Changing side chains on a minibinder for heat stress transcription factor A-4a

Heat stress transcription factor A-4a belongs to a family of proteins that regulate stress responses in flowering plants. The site on it had two main parts: a patch of helices and loops with exposed aromatic residues, and a long helix mixing greasy and charged side chains.

The target sequence: MDENQGSSSSLPPFIAKTYEMVDDPSTDSVVSWSSSDKSFIVWNPPEFAGDLLPRFFKHNNFSSFIRQLNTYGFRKIDPEQWEFANEDFIRGQPNLLKNIHRRKPVHSHSMQNHTGQGASSLTEPERQNLMDEIEGLKNEKSRLL

The starting binder, 78 residues forming a leading loop and three helices: SYGYDEDYYDAAFYEPGAPIETQMLMAEFDNLLARYGKLTAAQFRRMANIIKKLFGKVSEKTFSKMADAFLEALRAAQ

Modelled complex:
Amino acid sequence: MDENQGSSSSLPPFIAKTYEMVDDPSTDSVVSWSSSDKSFIVWNPPEFAGDLLPRFFKHNNFSSFIRQLNTYGFRKIDPEQWEFANEDFIRGQPNLLKNIHRRKPVHSHSMQNHTGQGASSLTEPERQNLMDEIEGLKNEKSRLL
Amino acid sequence: SYGYDEDYYDAAFYEPGAPIETQMLMAEFDNLLARYGKLTAAQFRRMANIIKKLFGKVSEKTFSKMADAFLEALRAAQ
């Protein structure tokens, strides 16, 4: 007998529910596997957040779902689509889900020799212009209180 | 007994009751910010445009948190 259907209940609920939601063909117009089977795409964010998220996660917040994906090491792999991948999140291979873990807070890790290297394509005048503009908006927002 | 992760409430940017379009902008911003140290000039411009679009759409508290995170990323980019 194959007890996989219930015996993998040690998975984080987020991972188990996300896989169930993505793998359901009845919702393919809203969220589905990509053609590569190694990523999934949210095709219709309003319907996904309004209808699917409440059914599986008891909230309707798209940004919260995306944040959770990041926590579990998913990456948005296309700049134009809500497409996400994790090496262990693959169509037809639910046995790999047990390998998906929460990431350490990478955001706060040491930035040894990182500053200026990854963002060198910004010119200094452009960087300063952006800083001035955003500081101005911050101040204006605060004054409108 | 709930079907969600308790750590969900540690999200950096959250605006209660925000419409889906606002939520999508915030999600895009957060995803770009997570690429910290690998952002291109175009990505910095996109993040700035998102902040501008959110000016009238989120609370002052949320706006300031997002703006501060962006300013820190810009300072680190020198």
């Amino acid at each position: 007998m194959d007890e996989n259907q219930g015996s993998s209940s040690s998975l984080p609920p987020f991972i188990a529910k996300t896989y169930e939601m993505v793998d359901d063909p009845s919702t393919d117009s809203v969220v589905s596997w990509s053609s590569s089977d190694k990523s999934f795409i949210v095709w219709n964010p309003p319907e996904f957040a309004g209808d699917l998220l409440p059914r599986f996660f008891k909230h309707n917040n798209f940004s919260s779902f995306i944040r959770q994906l990041n926590t579990y090491g998913f990456r948005k792999i296309d700049p134009e689509q809500w497409e996400f991948a994790n090496e262990d999140f693959i169509r037809g291979q639910p046995n790999l889900l047990k390998n998906i873990h929460r990431r350490k807070p990478v955001h706060s890790h040491s930035m040894q020799n990182h500053t200026g290297q990854g963002a060198s394509s910004l010119t200094e005048p452009e960087r300063q212009n952006l800083m001035d503009e955003i500081e101005g908006l911050k101040n204006e927002k605060s004054r409108l209180l | 007994s709930y079907g969600y992760d308790e750590d969900y409430y540690d999200a950096a940017f959250y605006e209660p009751g925000a419409p889906i379009e606002t939520q999508m902008l915030m999600a895009e911003f957060d995803n770009l910010l997570a690429r910290y140290g690998k952002l291109t000039a175009a990505q910095f411009r996109r993040m700035a445009n998102i902040i501008k679009k959110l000016f009238g759409k989120v609370s002052e508290k949320t706006f300031s948190k997002m703006a501060d995170a962006f300013l820190e990323a810009l300072r680190a980019a020198q």

Nothing here was measured in a lab; all structures and binding effects were computational predictions. Each mutant was compared with the baseline, meaning the best design up to that point.

The first mutant combined D7Y and F44L. The binder's D7, in the leading loop, formed a salt bridge with target R102, while F44 in helix 2 lay against target L122. In the model, the pair made the binder stickier. Y7 gave up the salt bridge and only grazed target Q68, and L44 stayed on L122. The contacts did not explain the gain, and neither replacement could be credited alone. Both went into the baseline.

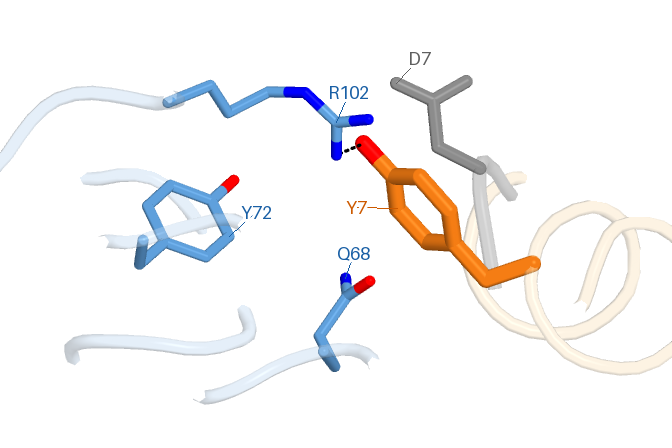
D7Y near target Q68, Y72 and R102, with the old binder overlaid on the new pose, the old side chain gray, the new one orange and target residues blue. The close-ups each come from a single predicted structure, whose polar contacts are dashed; the discussion ignores those that don't recur across predictions.

L44I revisited the helix 2 leucine resting on target L122. My read of the prediction was a loss in affinity. I44 still reached L122, but the pose shifted and binder L74 lost target L130. Isoleucine branches close to the backbone, which may have suited this helical position less well. L44 stayed.

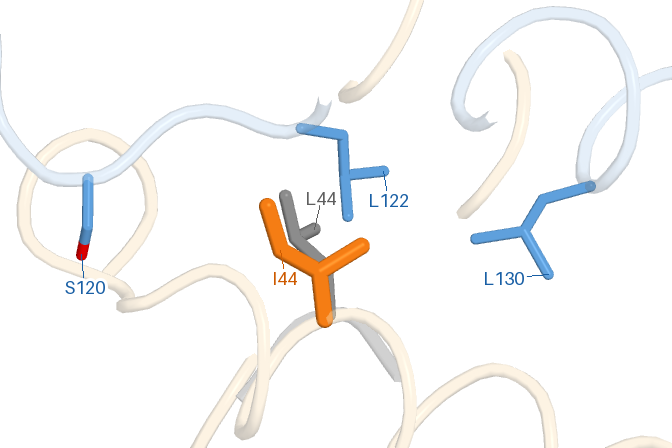
L44I with target S120, L122 and L130.

N31T changed a helix 1 residue that hydrogen-bonded to target N70 and leaned on K76. This mutant was predicted to bind more tightly than the baseline. T31 kept the K76 contact without the hydrogen bond, and in a shifted pose binder Y4 reached target R103. Threonine's compact, partly nonpolar side chain may have settled more easily against the lysine's carbon chain. T31 was carried forward.

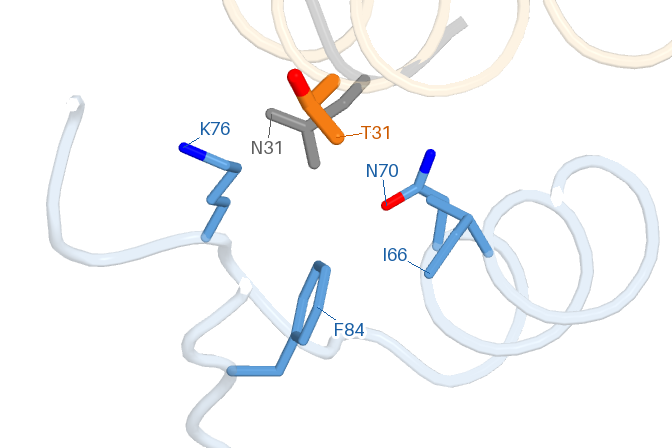
N31T with target I66, N70, K76 and F84.

Y8F removed the hydroxyl from a loop tyrosine that by then touched and hydrogen-bonded to target N70. It left the modelled binder about as sticky as before. F8 only brushed target R102 and P105, so the bond to N70 seemed to be worth little in that baseline. Y8 was retained.

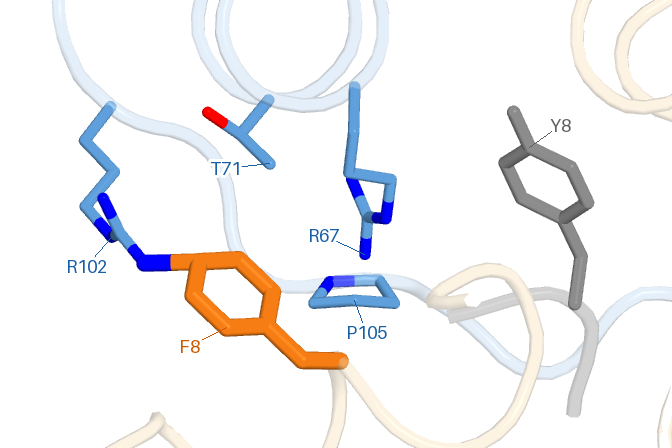
Y8F near target R67, T71, R102 and P105, with the old binder overlaid on the new pose.

Next came Y36F with K52R. Y36, in the loop after helix 1, touched target M111, and K52 in helix 2 made a salt bridge with target E133. The calculation pointed to a gain in affinity. F36 and R52 kept those partners, while the binder's leading loop added a backbone hydrogen bond from Y7 to target R103 and a contact from Y8 to P105. Phenylalanine suits a greasy methionine and arginine pairs well with glutamate, but either replacement, or the resettled loop, could have been responsible. Both joined the baseline.

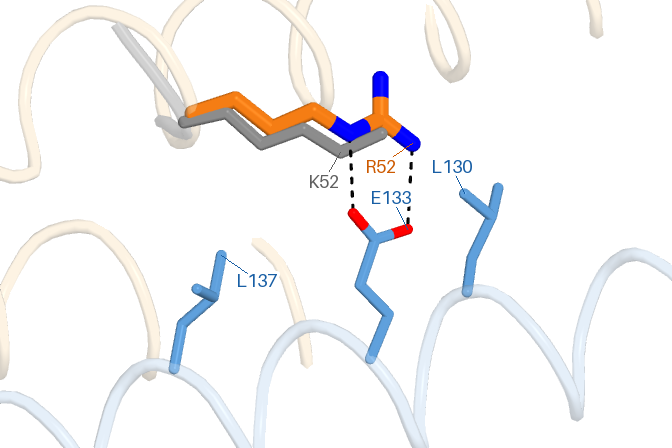
K52R with target L130, E133 and L137.

Y4L and Y9V altered the leading loop, where Y4 had no lasting target contact and Y9 lay on target M111. Predicted binding was looser than the baseline's. L4 found no steady partner, V9 met target S64 instead, and the pose moved. Binder Y7 lost target R103 and V106, and Y8 lost T71. Removing the rings may have unsettled the loop, and the mutant was dropped.

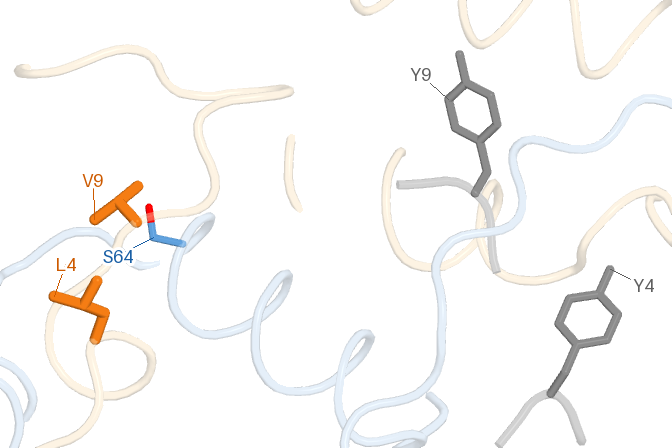
Y9V and Y4L with target S64, the old binder overlaid on the new pose.

M26H replaced a helix 1 methionine that just skimmed target S63. In the model, it made the binder far less sticky. H26 touched S63 and hydrogen-bonded to target R67, but the pose shifted and the same Y7 and Y8 contacts disappeared. A rigid, polar ring perhaps fitted poorly where a flexible, greasy chain had been, at a cost the new bond could not repay. M26 stayed.

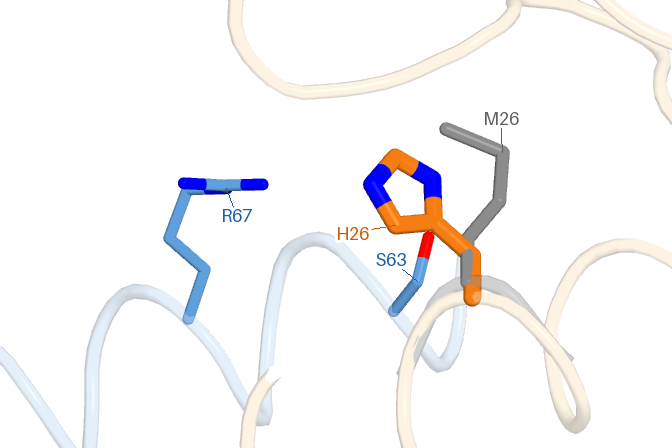
M26H with target S63 and R67.

F13G was paired with F55K. F13, in the leading loop, grazed target R67. F55, in helix 2, spread across target L137, E140, K141 and L144, with a backbone hydrogen bond to K141. I read the prediction as no real difference in affinity. G13 bonded to R67 through its backbone, while K55 touched E140 and hydrogen-bonded to the backbone of L137 and E140. Polar contacts may have made up for the lost ring packing. Neither replacement was adopted.

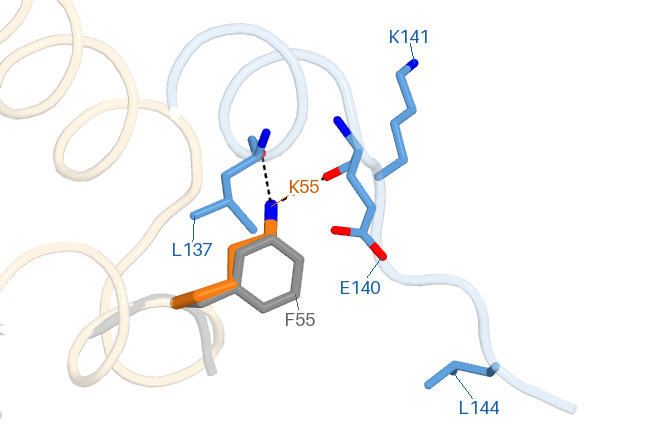
F55K with target L137, E140, K141 and L144.

Another mutant joined Q23H to F55Y. Q23 in helix 1 rested on target N61 and F62, and F55 covered the target's helix from L137 to L144. It was predicted to bind far more loosely than the baseline. The model could not place the binder reliably, so there were no trustworthy contacts to explain the result or to separate the two replacements. Both were discarded.

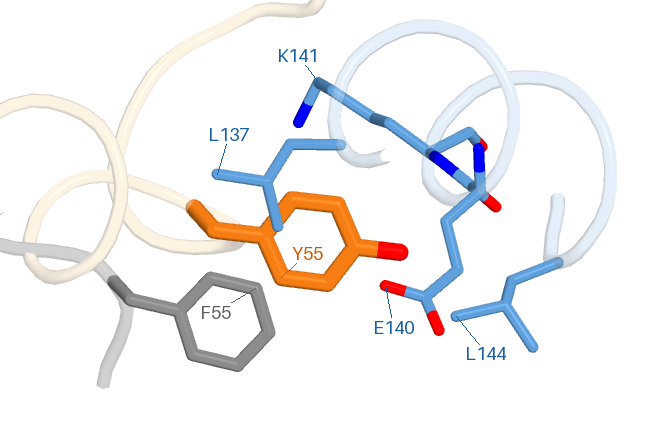
F55Y with target L137, E140, K141 and L144.

Y9G and A27E changed the loop tyrosine on target M111 and a helix 1 alanine nestled among target F62, S63, I66 and W82. Together they left the modelled binder much less sticky. G9 had no steady contact, and E27 lay against target R67 in a shifted pose. A charged glutamate was probably a poor match for that snug, largely nonpolar pocket, though losing Y9 may also have mattered. The baseline stood.

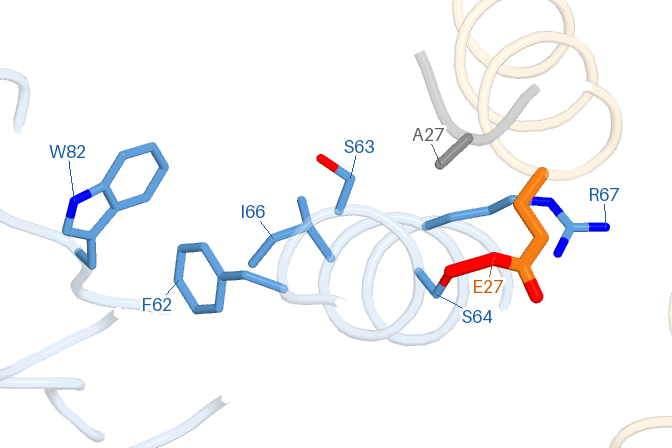
A27E with target F62, S63, S64, I66, R67 and W82.

E15R and V58T both fell in binder loops. E15 was in glancing contact with target N61, and V58 hydrogen-bonded to target K141 through its backbone. The computed result was a loss in affinity. Both contacts survived, yet Y7 and Y8 again lost their hold on target R103, V106 and T71. The local contacts offered no clear cause, and the pair was set aside.

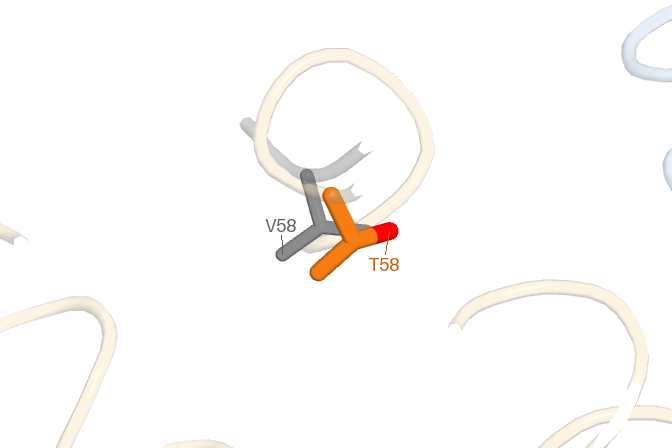
V58T, with no target residue close enough to be drawn.

K38L came with R75Y. K38, in the loop before helix 2, had no regular target partner, while R75 in helix 3 lay along target M131. This mutant was expected to bind more loosely than the baseline. L38 also stayed clear of the target, and Y75 left M131 and only brushed R127. Arginine's flexible chain may have followed the methionine better than a ring could, although K38L might have contributed. Neither was kept.

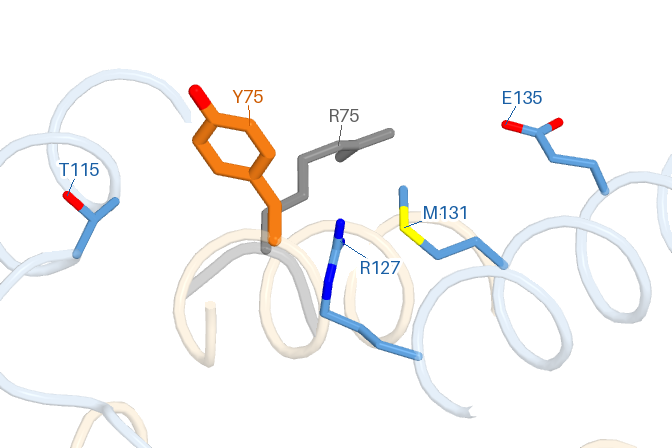
R75Y with target T115, R127, M131 and E135.

Q23R and A27S both changed helix 1, where Q23 touched target N61 and F62, and A27 filled the pocket beside F62 and W82. In the model, they made the binder far less sticky. The pose shifted, and neither new residue held a steady target contact. A long, charged arginine, a polar serine, or both may have kept the helix from seating on the aromatic patch. The baseline was unchanged.

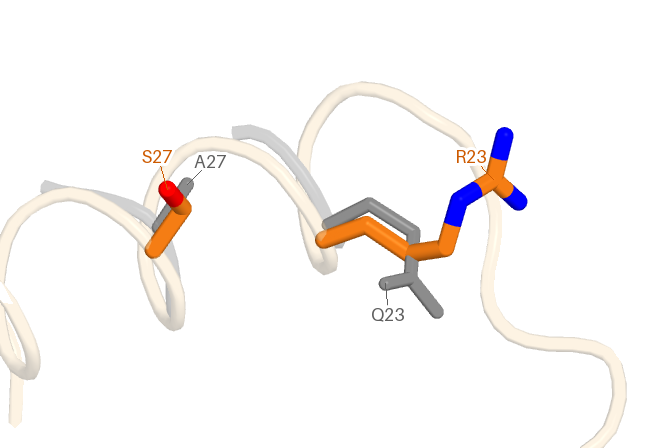
A27S and Q23R, with the old binder overlaid on the new pose and no target residue close enough to be drawn.

F70K and L71I changed neighbors in helix 3. F70 pressed on target I134, and L71 on M131, I134 and E135. My read of the prediction was a large loss in affinity. K70 still touched I134, but I71 no longer reached M131. Putting a charge against that greasy stripe was a plausible cause, possibly compounded by the reshaped side chain next door. Both were rejected.

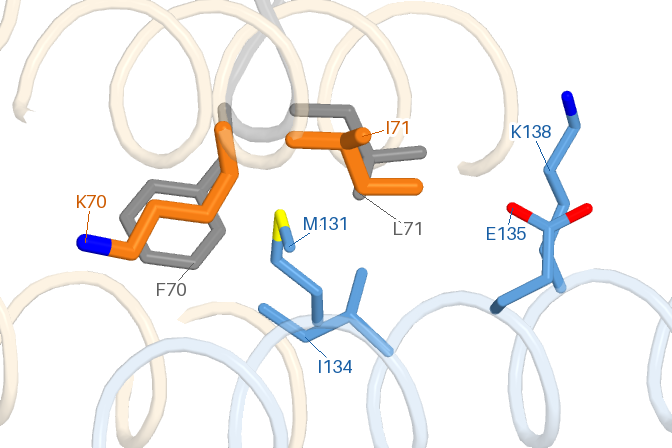
L71I and F70K with target M131, I134, E135 and K138.

F55K was also tried alone, replacing the ring that lay over target L137, E140, K141 and L144. Its predicted binding was about level with the baseline's. K55 again hydrogen-bonded to the backbone of L137 and E140, while binder V58 lost its bond to K141. As in the earlier pairing, the position seemed able to trade nonpolar packing for polar bonds. F55 remained.

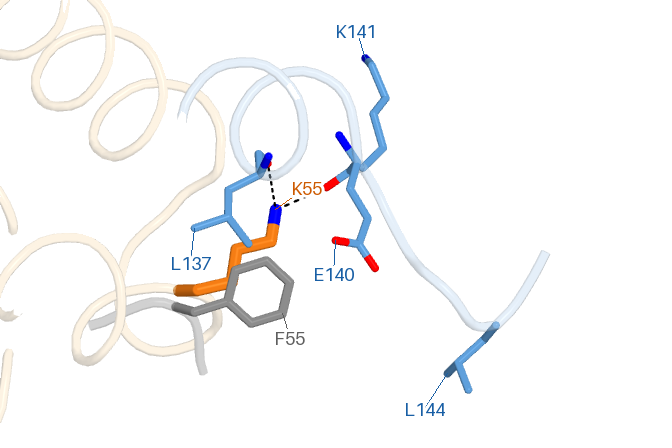
F55K with target L137, E140, K141 and L144.

Y7S was combined with L74V. Y7 touched target V106 and bonded to R103 through its backbone, and L74 in helix 3 reached target R127, L130 and M131. The pair left the modelled binder less sticky. S7 only skimmed target P105, its neighbor Y8 lost its backbone bond with V106, and V74 fell short of L130. Either smaller side chain could have weakened the packing, and neither was carried forward.

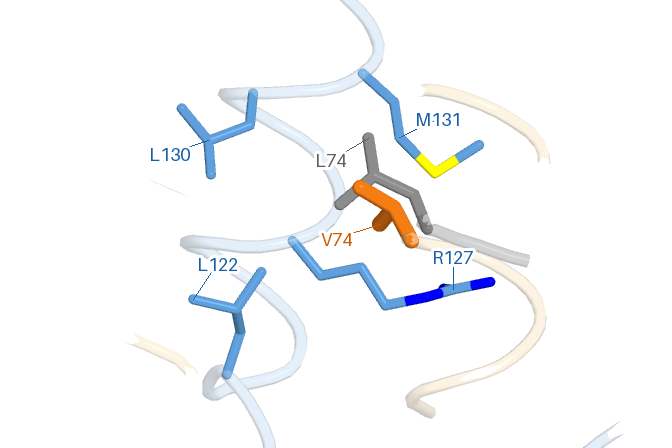
L74V with target L122, R127, L130 and M131.

The best design overall carried D7Y, N31T, Y36F, F44L and K52R. It was predicted to bind far better than the starting binder, with a confidently modelled interface.

Its sequence: SYGYDEYYYDAAFYEPGAPIETQMLMAEFDTLLARFGKLTAAQLRRMANIIRKLFGKVSEKTFSKMADAFLEALRAAQ

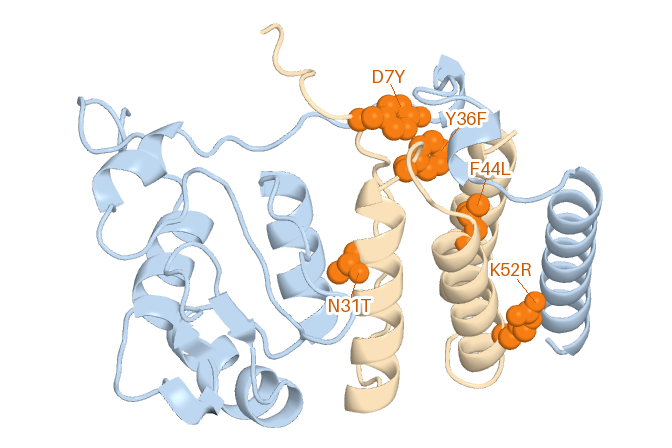
The final complex, with the target pale blue, the binder pale orange and side chains that differ from the start shown as orange spheres.

For this target, the predictions favored nonpolar packing on both parts of the site. Binder I20, M24 and a small A27 covered the patch around target P45, F62 and W82, with Q23 alongside. Methionine was preferred to histidine at binder position 26, and threonine to asparagine at 31. On the target's long helix, binder I51, F63, F70, L71 and L74 covered the stripe from L130 to K138, and leucine did better than isoleucine at 44, beside target L122. Binder R45, R52 and D68 supplied opposite charges for target E126, E133 and K138, while position 55 accepted either phenylalanine or lysine.

Binder Y7 and Y8 lay along target R103 to V106, with Y9 and F36 on M111, and many weaker predictions came with that leading loop losing contacts. The predictions argued against shrinking its tyrosines, putting charged or polar groups at binder positions 27 and 70, changing Q23, or swapping the helical leucines for isoleucine or valine, although most of these warnings came from paired replacements. They also favored preserving the overall fit over adding a single hydrogen bond.